The target was a pyocin activator PrtN family protein from Acinetobacter.

Target sequence: MKQQNKSQMSTVMLLSWQFQAPAVKLEDILNDYLPNLSLVVANKMAKEQQLPFPVFKMIDSNKAPWMVSIFDLANHIDSRRQFASEDHEKVSS

Starting minibinder: SDEERARLARAFVAAMYRFAREFGREIREDEDADELEERMRARFREMRAEFAEEHPEYLEFIRSQ

Structure prediction before any mutation:
């Protein structure tokens, strides 16, 4: 827990630098984090709460884009890194 | 050091939470989403600039990545 929180917090600083915002549009991160989903499918999954991270809208409007908090994106990234590290460790042992 | 980086990260996260709370109060449901995003980004860049002045090690951390 202590190490996970430290790693997430560092990732938050990096993402905040990269995106220059406290939250980013789902459509802006699709190619990097959900490369096999079209925007149409991703938006459907967002509405049905089926994405691997929480999403929200800043304004209650069907036209408003789905957003991902930098905190939740960082948590997702750090969780994926942890799984990859564990898999590498298992293979190389 | 890892402890210095952890302290920096905690301070930045606190600044992020303060920003989110303060900016969240300014959101109006009838405003344009594109204009809202631009305003959010501008205010966020200001917060980062203030943070970098208060914590010179922030830019050092960014460069080391």
């Amino acid at each position: 827990m202590k190490q996970q929180n430290k790693s997430q917090m560092s990732t938050v600083m990096l993402l905040s630098w990269q995106f220059q915002a406290p939250a980013v549009k789902l459509e802006d991160i699709l190619n990097d984090y959900l490369p096999n989903l079209s925007l149409v499918v991703a938006n459907k999954m967002a509405k049905e709460q089926q994405l691997p991270f929480p999403v929200f809208k800043m304004i209650d409007s069907n036209k408003a884009p789905w957003m991902v908090s930098i905190f939740d994106l960082a948590n997702h990234i750090d969780s994926r890194r942890q799984f990859a590290s564990e898999d590498h460790e298992k293979v190389s042992s | 050091s890892d402890e210095e980086r952890a302290r920096l990260a905690r301070a930045f996260v606190a600044a992020m939470y303060r920003f989110a709370r303060e900016f969240g109060r300014e959101i109006r449901e009838d405003e344009d989403a594109d204009e809202l995003e631009e305003r959010m980004r501008a205010r966020f860049r200001e917060m980062r600039a203030e943070f970098a002045e208060e914590h010179p090690e922030y830019l050092e951390f960014i460069r080391s990545q």

All structures and binding outcomes described here were computed, and none was measured in an experiment.

With A9N in the binder's first helix, the target was predicted to be engaged less well than by the reference, meaning the best design so far, here the starting one. Ala9 had rested against target Met9. Asparagine kept that contact and reached target Met13, while binder Arg10 lost its hold on Met9. That exchange did not clearly explain the decline, and alanine stayed.

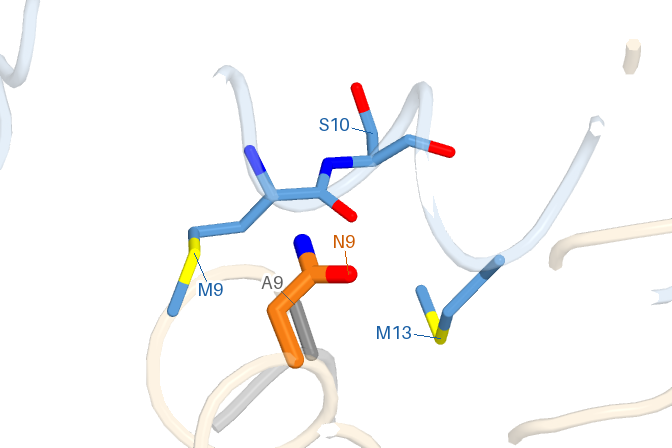
A9N is shown with target Met9, Ser10 and Met13, the old side chain in gray, the new in orange and the target's residues in blue. Each close-up shows one of several predicted models, with close polar atoms joined by dashes; the text counts only contacts that most of the models share.

Together, A6F and V13R left the modelled binder about as sticky toward the target as the reference. Phe6 reached target Met9, where alanine had made no steady contact, and Arg13 lay against target Met9 and Phe71 as valine had, presumably using its hydrocarbon stem. Contacts with target Gln20 and Trp17 thinned elsewhere, and neither edit was kept.

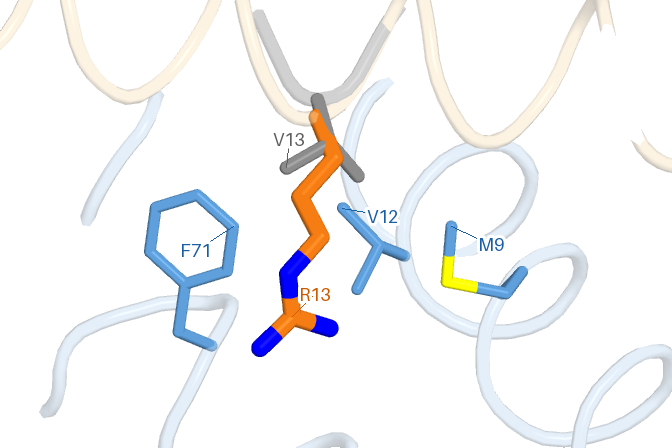
V13R is shown with target Met9, Val12 and Phe71.

For the A33P variant, predicted binding was stronger than that of the reference. Ala33, in the binder's second helix, had only grazed target Ile59 and Pro65, whereas proline settled against Lys63 and Ala64 in a target loop. Its ring offered more surface and may also have steadied the beginning of the helix. This variant became the reference.

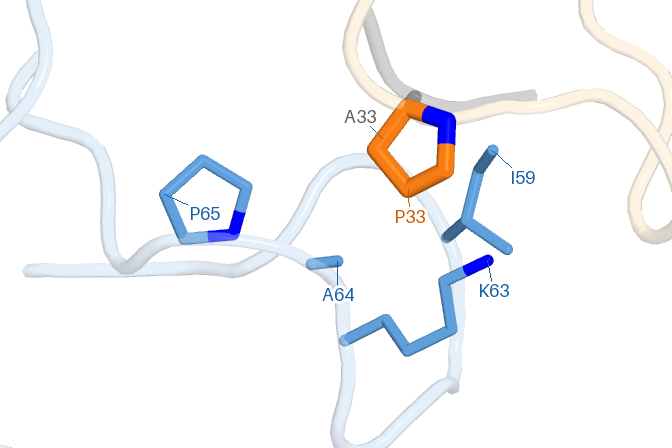
A33P is shown with target Ile59, Lys63, Ala64 and Pro65.

When M40V and F44L were made in the second helix, predicted binding fell sharply. Met40 had covered target Pro22 and Met58, and Phe44 had spanned target Ser16, Gln20, Ala21 and Pro22. Both replacements were smaller, but the variant could not be placed reliably on the target, and the blame could not be divided. Both edits were dropped.

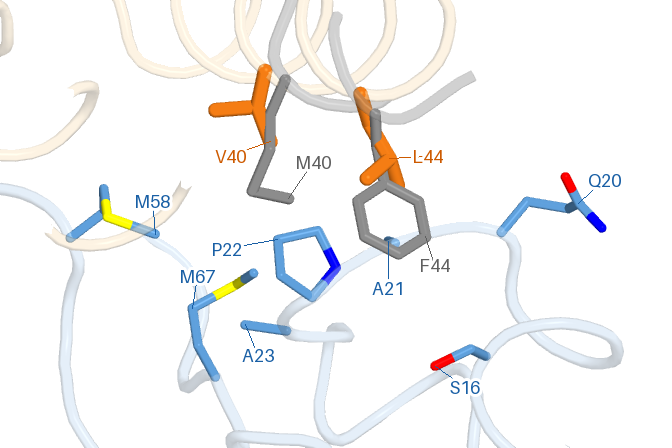
M40V and F44L are shown with target Ser16, Gln20, Ala21, Pro22 and Met58.

On its own, F44L made the binder bind far worse in the prediction. Again no dependable complex emerged, so this edit was enough to do the damage without M40V. Leucine is hydrophobic too, which suggested that the size or flat face of the ring mattered. The reference kept Phe44.

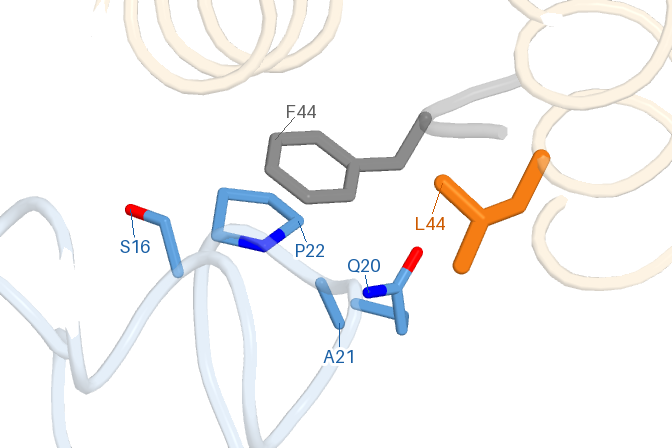
F44L is shown with target Ser16, Gln20, Ala21 and Pro22.

For the binder carrying D2E, the computed association was on par with the reference. Asp2, at the tip of the first helix, had merely brushed target Lys6, and glutamate kept the charge without finding a steady partner. A few contacts shifted around target Met9 and Ile59, and the edit was not retained.

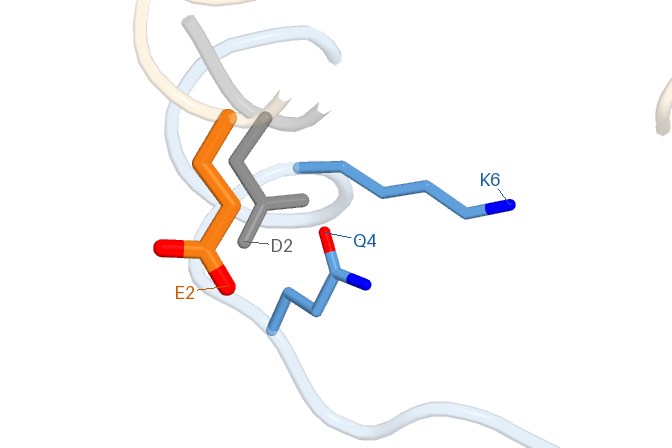
D2E is shown with target Gln4 and Lys6.

With M40F in place, predicted engagement of the target was far poorer. Phenylalanine kept methionine's contacts with target Pro22 and Met58 and added Ala23, so the contacts alone did not account for the loss. Perhaps a flexible, unbranched chain fitted here in a way a rigid ring could not. Met40 stayed.

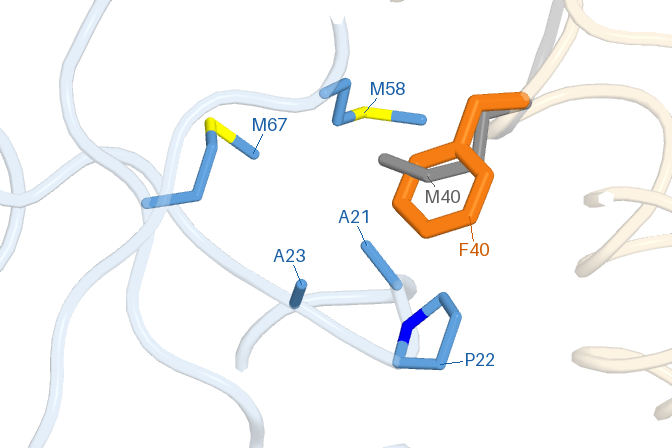
M40F is shown with target Pro22, Ala23 and Met58.

The pair I27K and R41Q rendered the modelled binder much less sticky. Ile27, in a binder loop, had lightly touched target Met58 and Ile59, while Arg41 had leaned on target Ala21 and hydrogen-bonded to the backbone of target Phe19. A new charge near hydrophobic residues or the loss of arginine could have been responsible, but there was no trustworthy structure to consult. Neither edit went forward.

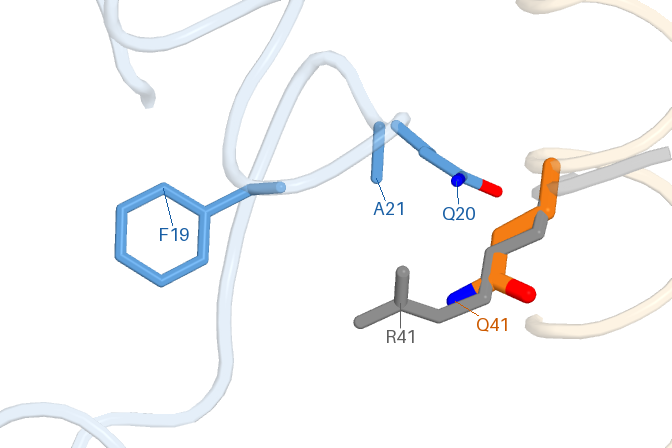
R41Q is shown with target Phe19, Gln20 and Ala21.

The F12S variant's predicted binding was far weaker than the reference's. From the first helix, Phe12 had covered Val12, Met13 and Ser16 on a target helix, and serine reached only Met13. Binder Val13 and Met16 picked up the other two partners, but apparently could not replace a broad ring. The edit was discarded.

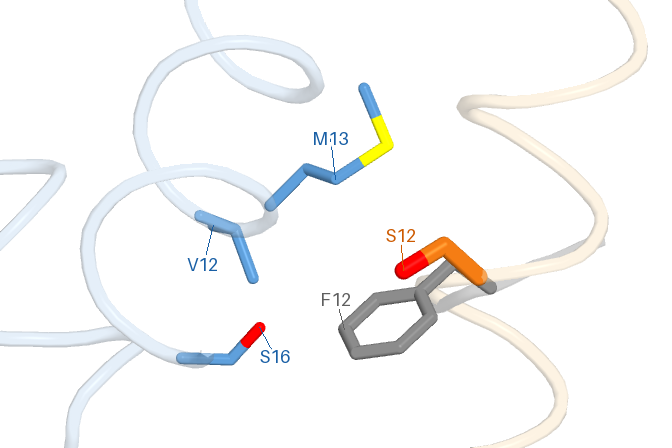
F12S is shown with target Val12, Met13 and Ser16.

When E37I and R41K were made in the second helix, computed binding went up. Glu37 had formed a salt bridge with target Lys25, but also sat near the like charge of target Asp28. Isoleucine gave up both interactions, stayed against Lys25 and reached target Pro65 and Met67. Lys41 kept target Ala21 but lost arginine's backbone hydrogen bond. Trading mixed electrostatics for hydrophobic contact was a plausible reason for the gain, though neither edit was tested alone. Both entered the reference alongside Pro33.

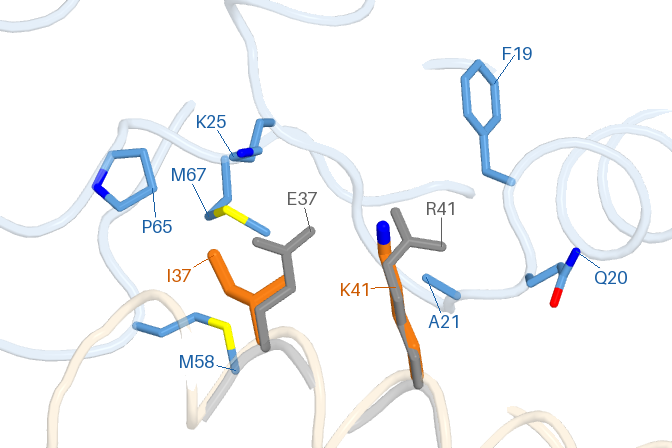
E37I and R41K are shown with target Phe19, Ala21, Lys25, Pro65 and Met67.

With F12Y, the target was predicted to be engaged about as well as by the reference. Tyrosine preserved the ring's contacts with target Val12, Met13 and Ser16, and added a hydrogen bond to Ser16. That bond may only have repaid the cost of taking the hydroxyl out of water. Phe12 remained.

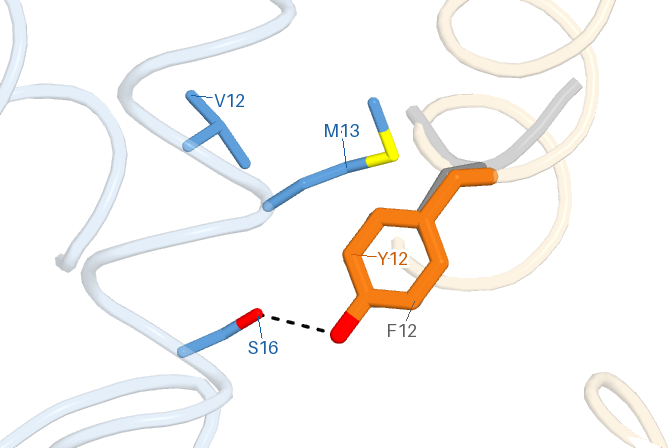
F12Y is shown with target Val12, Met13 and Ser16.

Combining F44A and Q65L left the binder far less sticky in the model. Ala44 retained just a glancing touch on target Gln20, and at the binder's C-terminus Leu65 lost glutamine's contact with target Leu14. Contacts along the first helix also rearranged. Given the result of F44L, the missing ring was the likelier cause, and both edits were rejected.

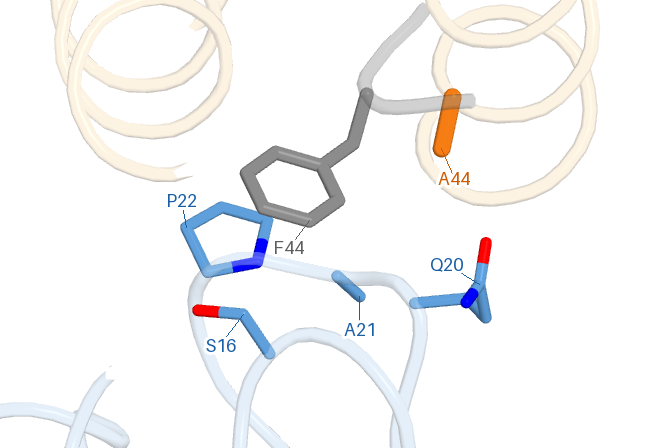
F44A is shown with target Ser16, Gln20, Ala21 and Pro22.

For the R10E variant, expected binding was level with the reference. Glutamate lay against target Met9 just as arginine had, and neither formed a salt bridge to the target. Charge seemed to matter little at this first-helix position, and the reference was unchanged.

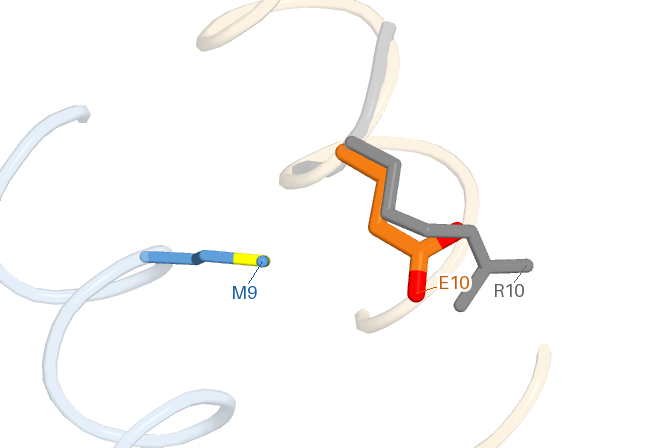
R10E is shown with target Met9.

When A9E was introduced, predicted binding stayed put. Glutamate kept target Met9, reached target Ser10 and Met13, and hydrogen-bonded to Ser10, while binder Ala6 and Arg10 lost their contacts. Gains and losses may have cancelled, and the earlier decline with asparagine was probably not a simple matter of size or polarity. Ala9 was retained.

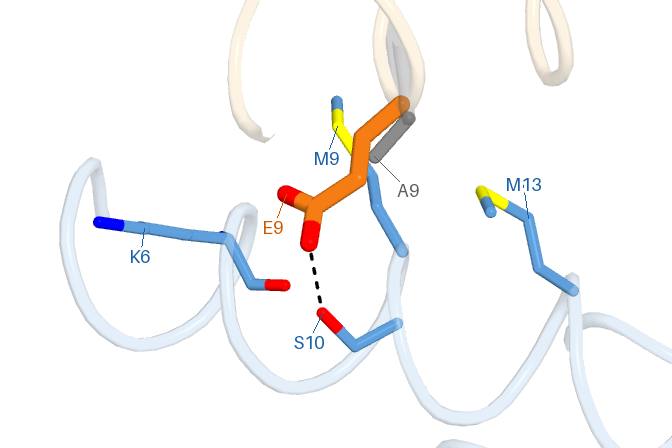
A9E is shown with target Lys6, Met9, Ser10 and Met13.

F12K made the binder bind far worse by prediction, and no reliable bound arrangement was found. Lysine put a flexible, charged chain where the ring had met target Val12, Met13 and Ser16. Taken with serine and tyrosine, it suggested that this largely nonpolar patch preferred an aromatic partner. The edit was dropped.

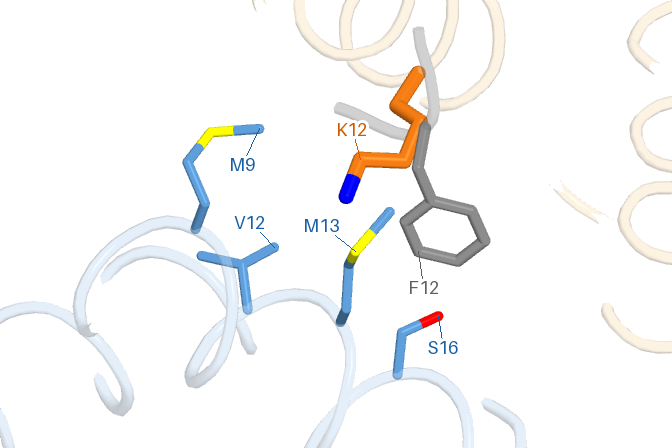
F12K is shown with target Met9, Val12, Met13 and Ser16.

For the binder carrying I37V and Q65H, the modelled association roughly matched the reference. Val37 held target Lys25 and Met67 but no longer reached target Pro65, and His65 only skimmed target Leu14, where glutamine had rested. These peripheral contacts seemed dispensable, but neither edit was adopted.

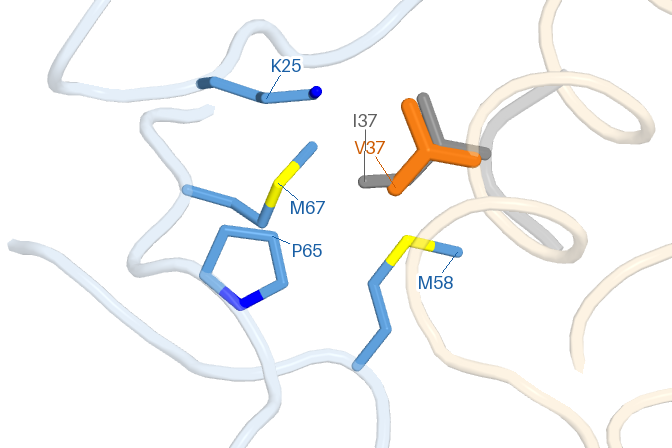
I37V is shown with target Lys25, Met58, Pro65 and Met67.

With R48Q in the second helix, the target was predicted to be engaged better than by the reference. Arg48 had lain against target Trp17 and Gln20 and hydrogen-bonded to the Trp17 backbone. Glutamine gave those up for a hydrogen bond to the backbone of target Ser16. Less contact was no obvious route to improvement, though a shorter, neutral side chain may have been cheaper to bury. This variant became the reference.

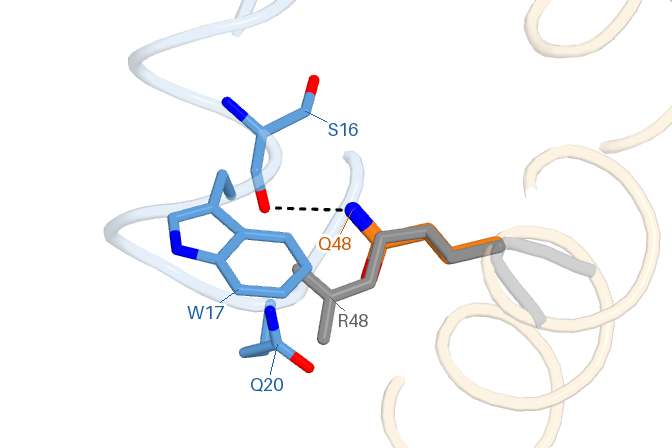
R48Q is shown with target Ser16, Trp17 and Gln20.

I27L rendered the modelled binder neither more nor less sticky. Isoleucine had grazed target Met58 and Ile59, and leucine grazed only Met58, while binder Leu36 regained contact with Ile59. The loop appeared to tolerate a similar hydrophobic residue, and Ile27 stayed.

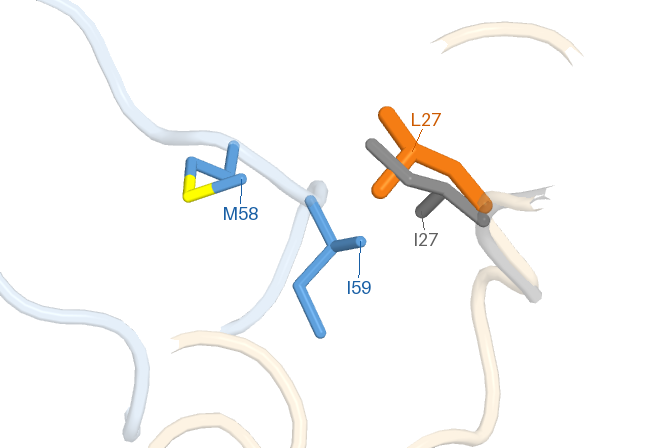
I27L is shown with target Met58 and Ile59.

The variant with A6M and F44N had weaker predicted binding than the reference. Met6 kept alanine's contact with target Lys6 and added target Met9. Asn44 lost target Ser16 but held Gln20, Ala21 and Pro22, and hydrogen-bonded to the Ala21 backbone. A salt bridge also appeared between binder Asp32 and target Lys63. The flat amide, or the gains elsewhere, may have made this decline milder than those of the other variants lacking Phe44. Neither edit was kept.

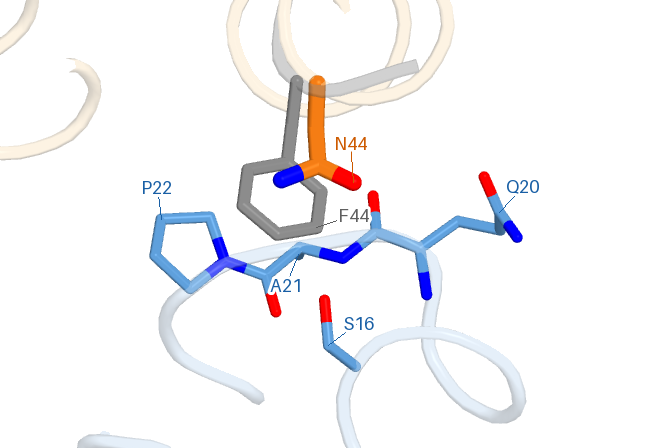
F44N is shown with target Ser16, Gln20, Ala21 and Pro22.

The best design therefore carried A33P, E37I, R41K and R48Q. It was predicted to bind far better than the starting minibinder, through a confidently modelled interface.

Final sequence: SDEERARLARAFVAAMYRFAREFGREIREDEDPDELIERMKARFREMQAEFAEEHPEYLEFIRSQ

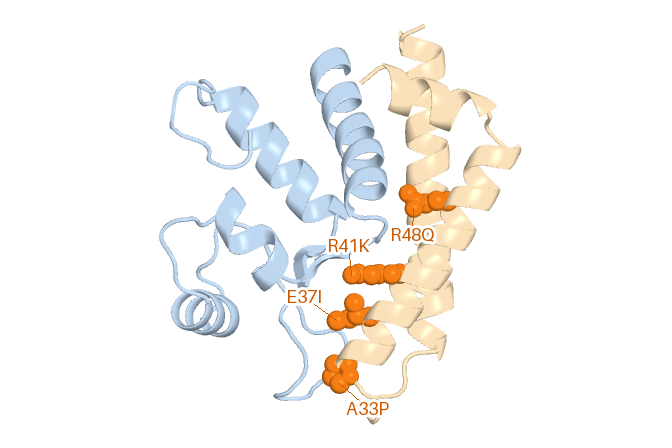
The final complex is shown with the target in pale blue, the binder in pale orange and the side chains that differ from the start as orange spheres.

Overall, the predictions favored a largely hydrophobic binder face with two aromatic anchors: phenylalanine or tyrosine at position 12, against target Val12, Met13 and Ser16, and phenylalanine at 44, across target Ser16 and Gln20 to Pro22. Nearby they favored flexible methionine at 40, against target Pro22 and Met58. Binder Met16 met target Ile70 and Phe71, and the third helix's Tyr58, Leu59, Phe61 and Ile62 covered target Met13, Leu14 and Trp17, although no edit tested those contacts.

Around that core, the predictions favored proline at binder position 33, neutral glutamine at 48, and a branched hydrophobic residue at 37 together with lysine at 41. They disfavored serine or lysine at 12, loss of the ring at 44, phenylalanine at 40, asparagine at 9, and the pairing of lysine at 27 with glutamine at 41. An extra contact or hydrogen bond was not in itself enough to improve predicted binding.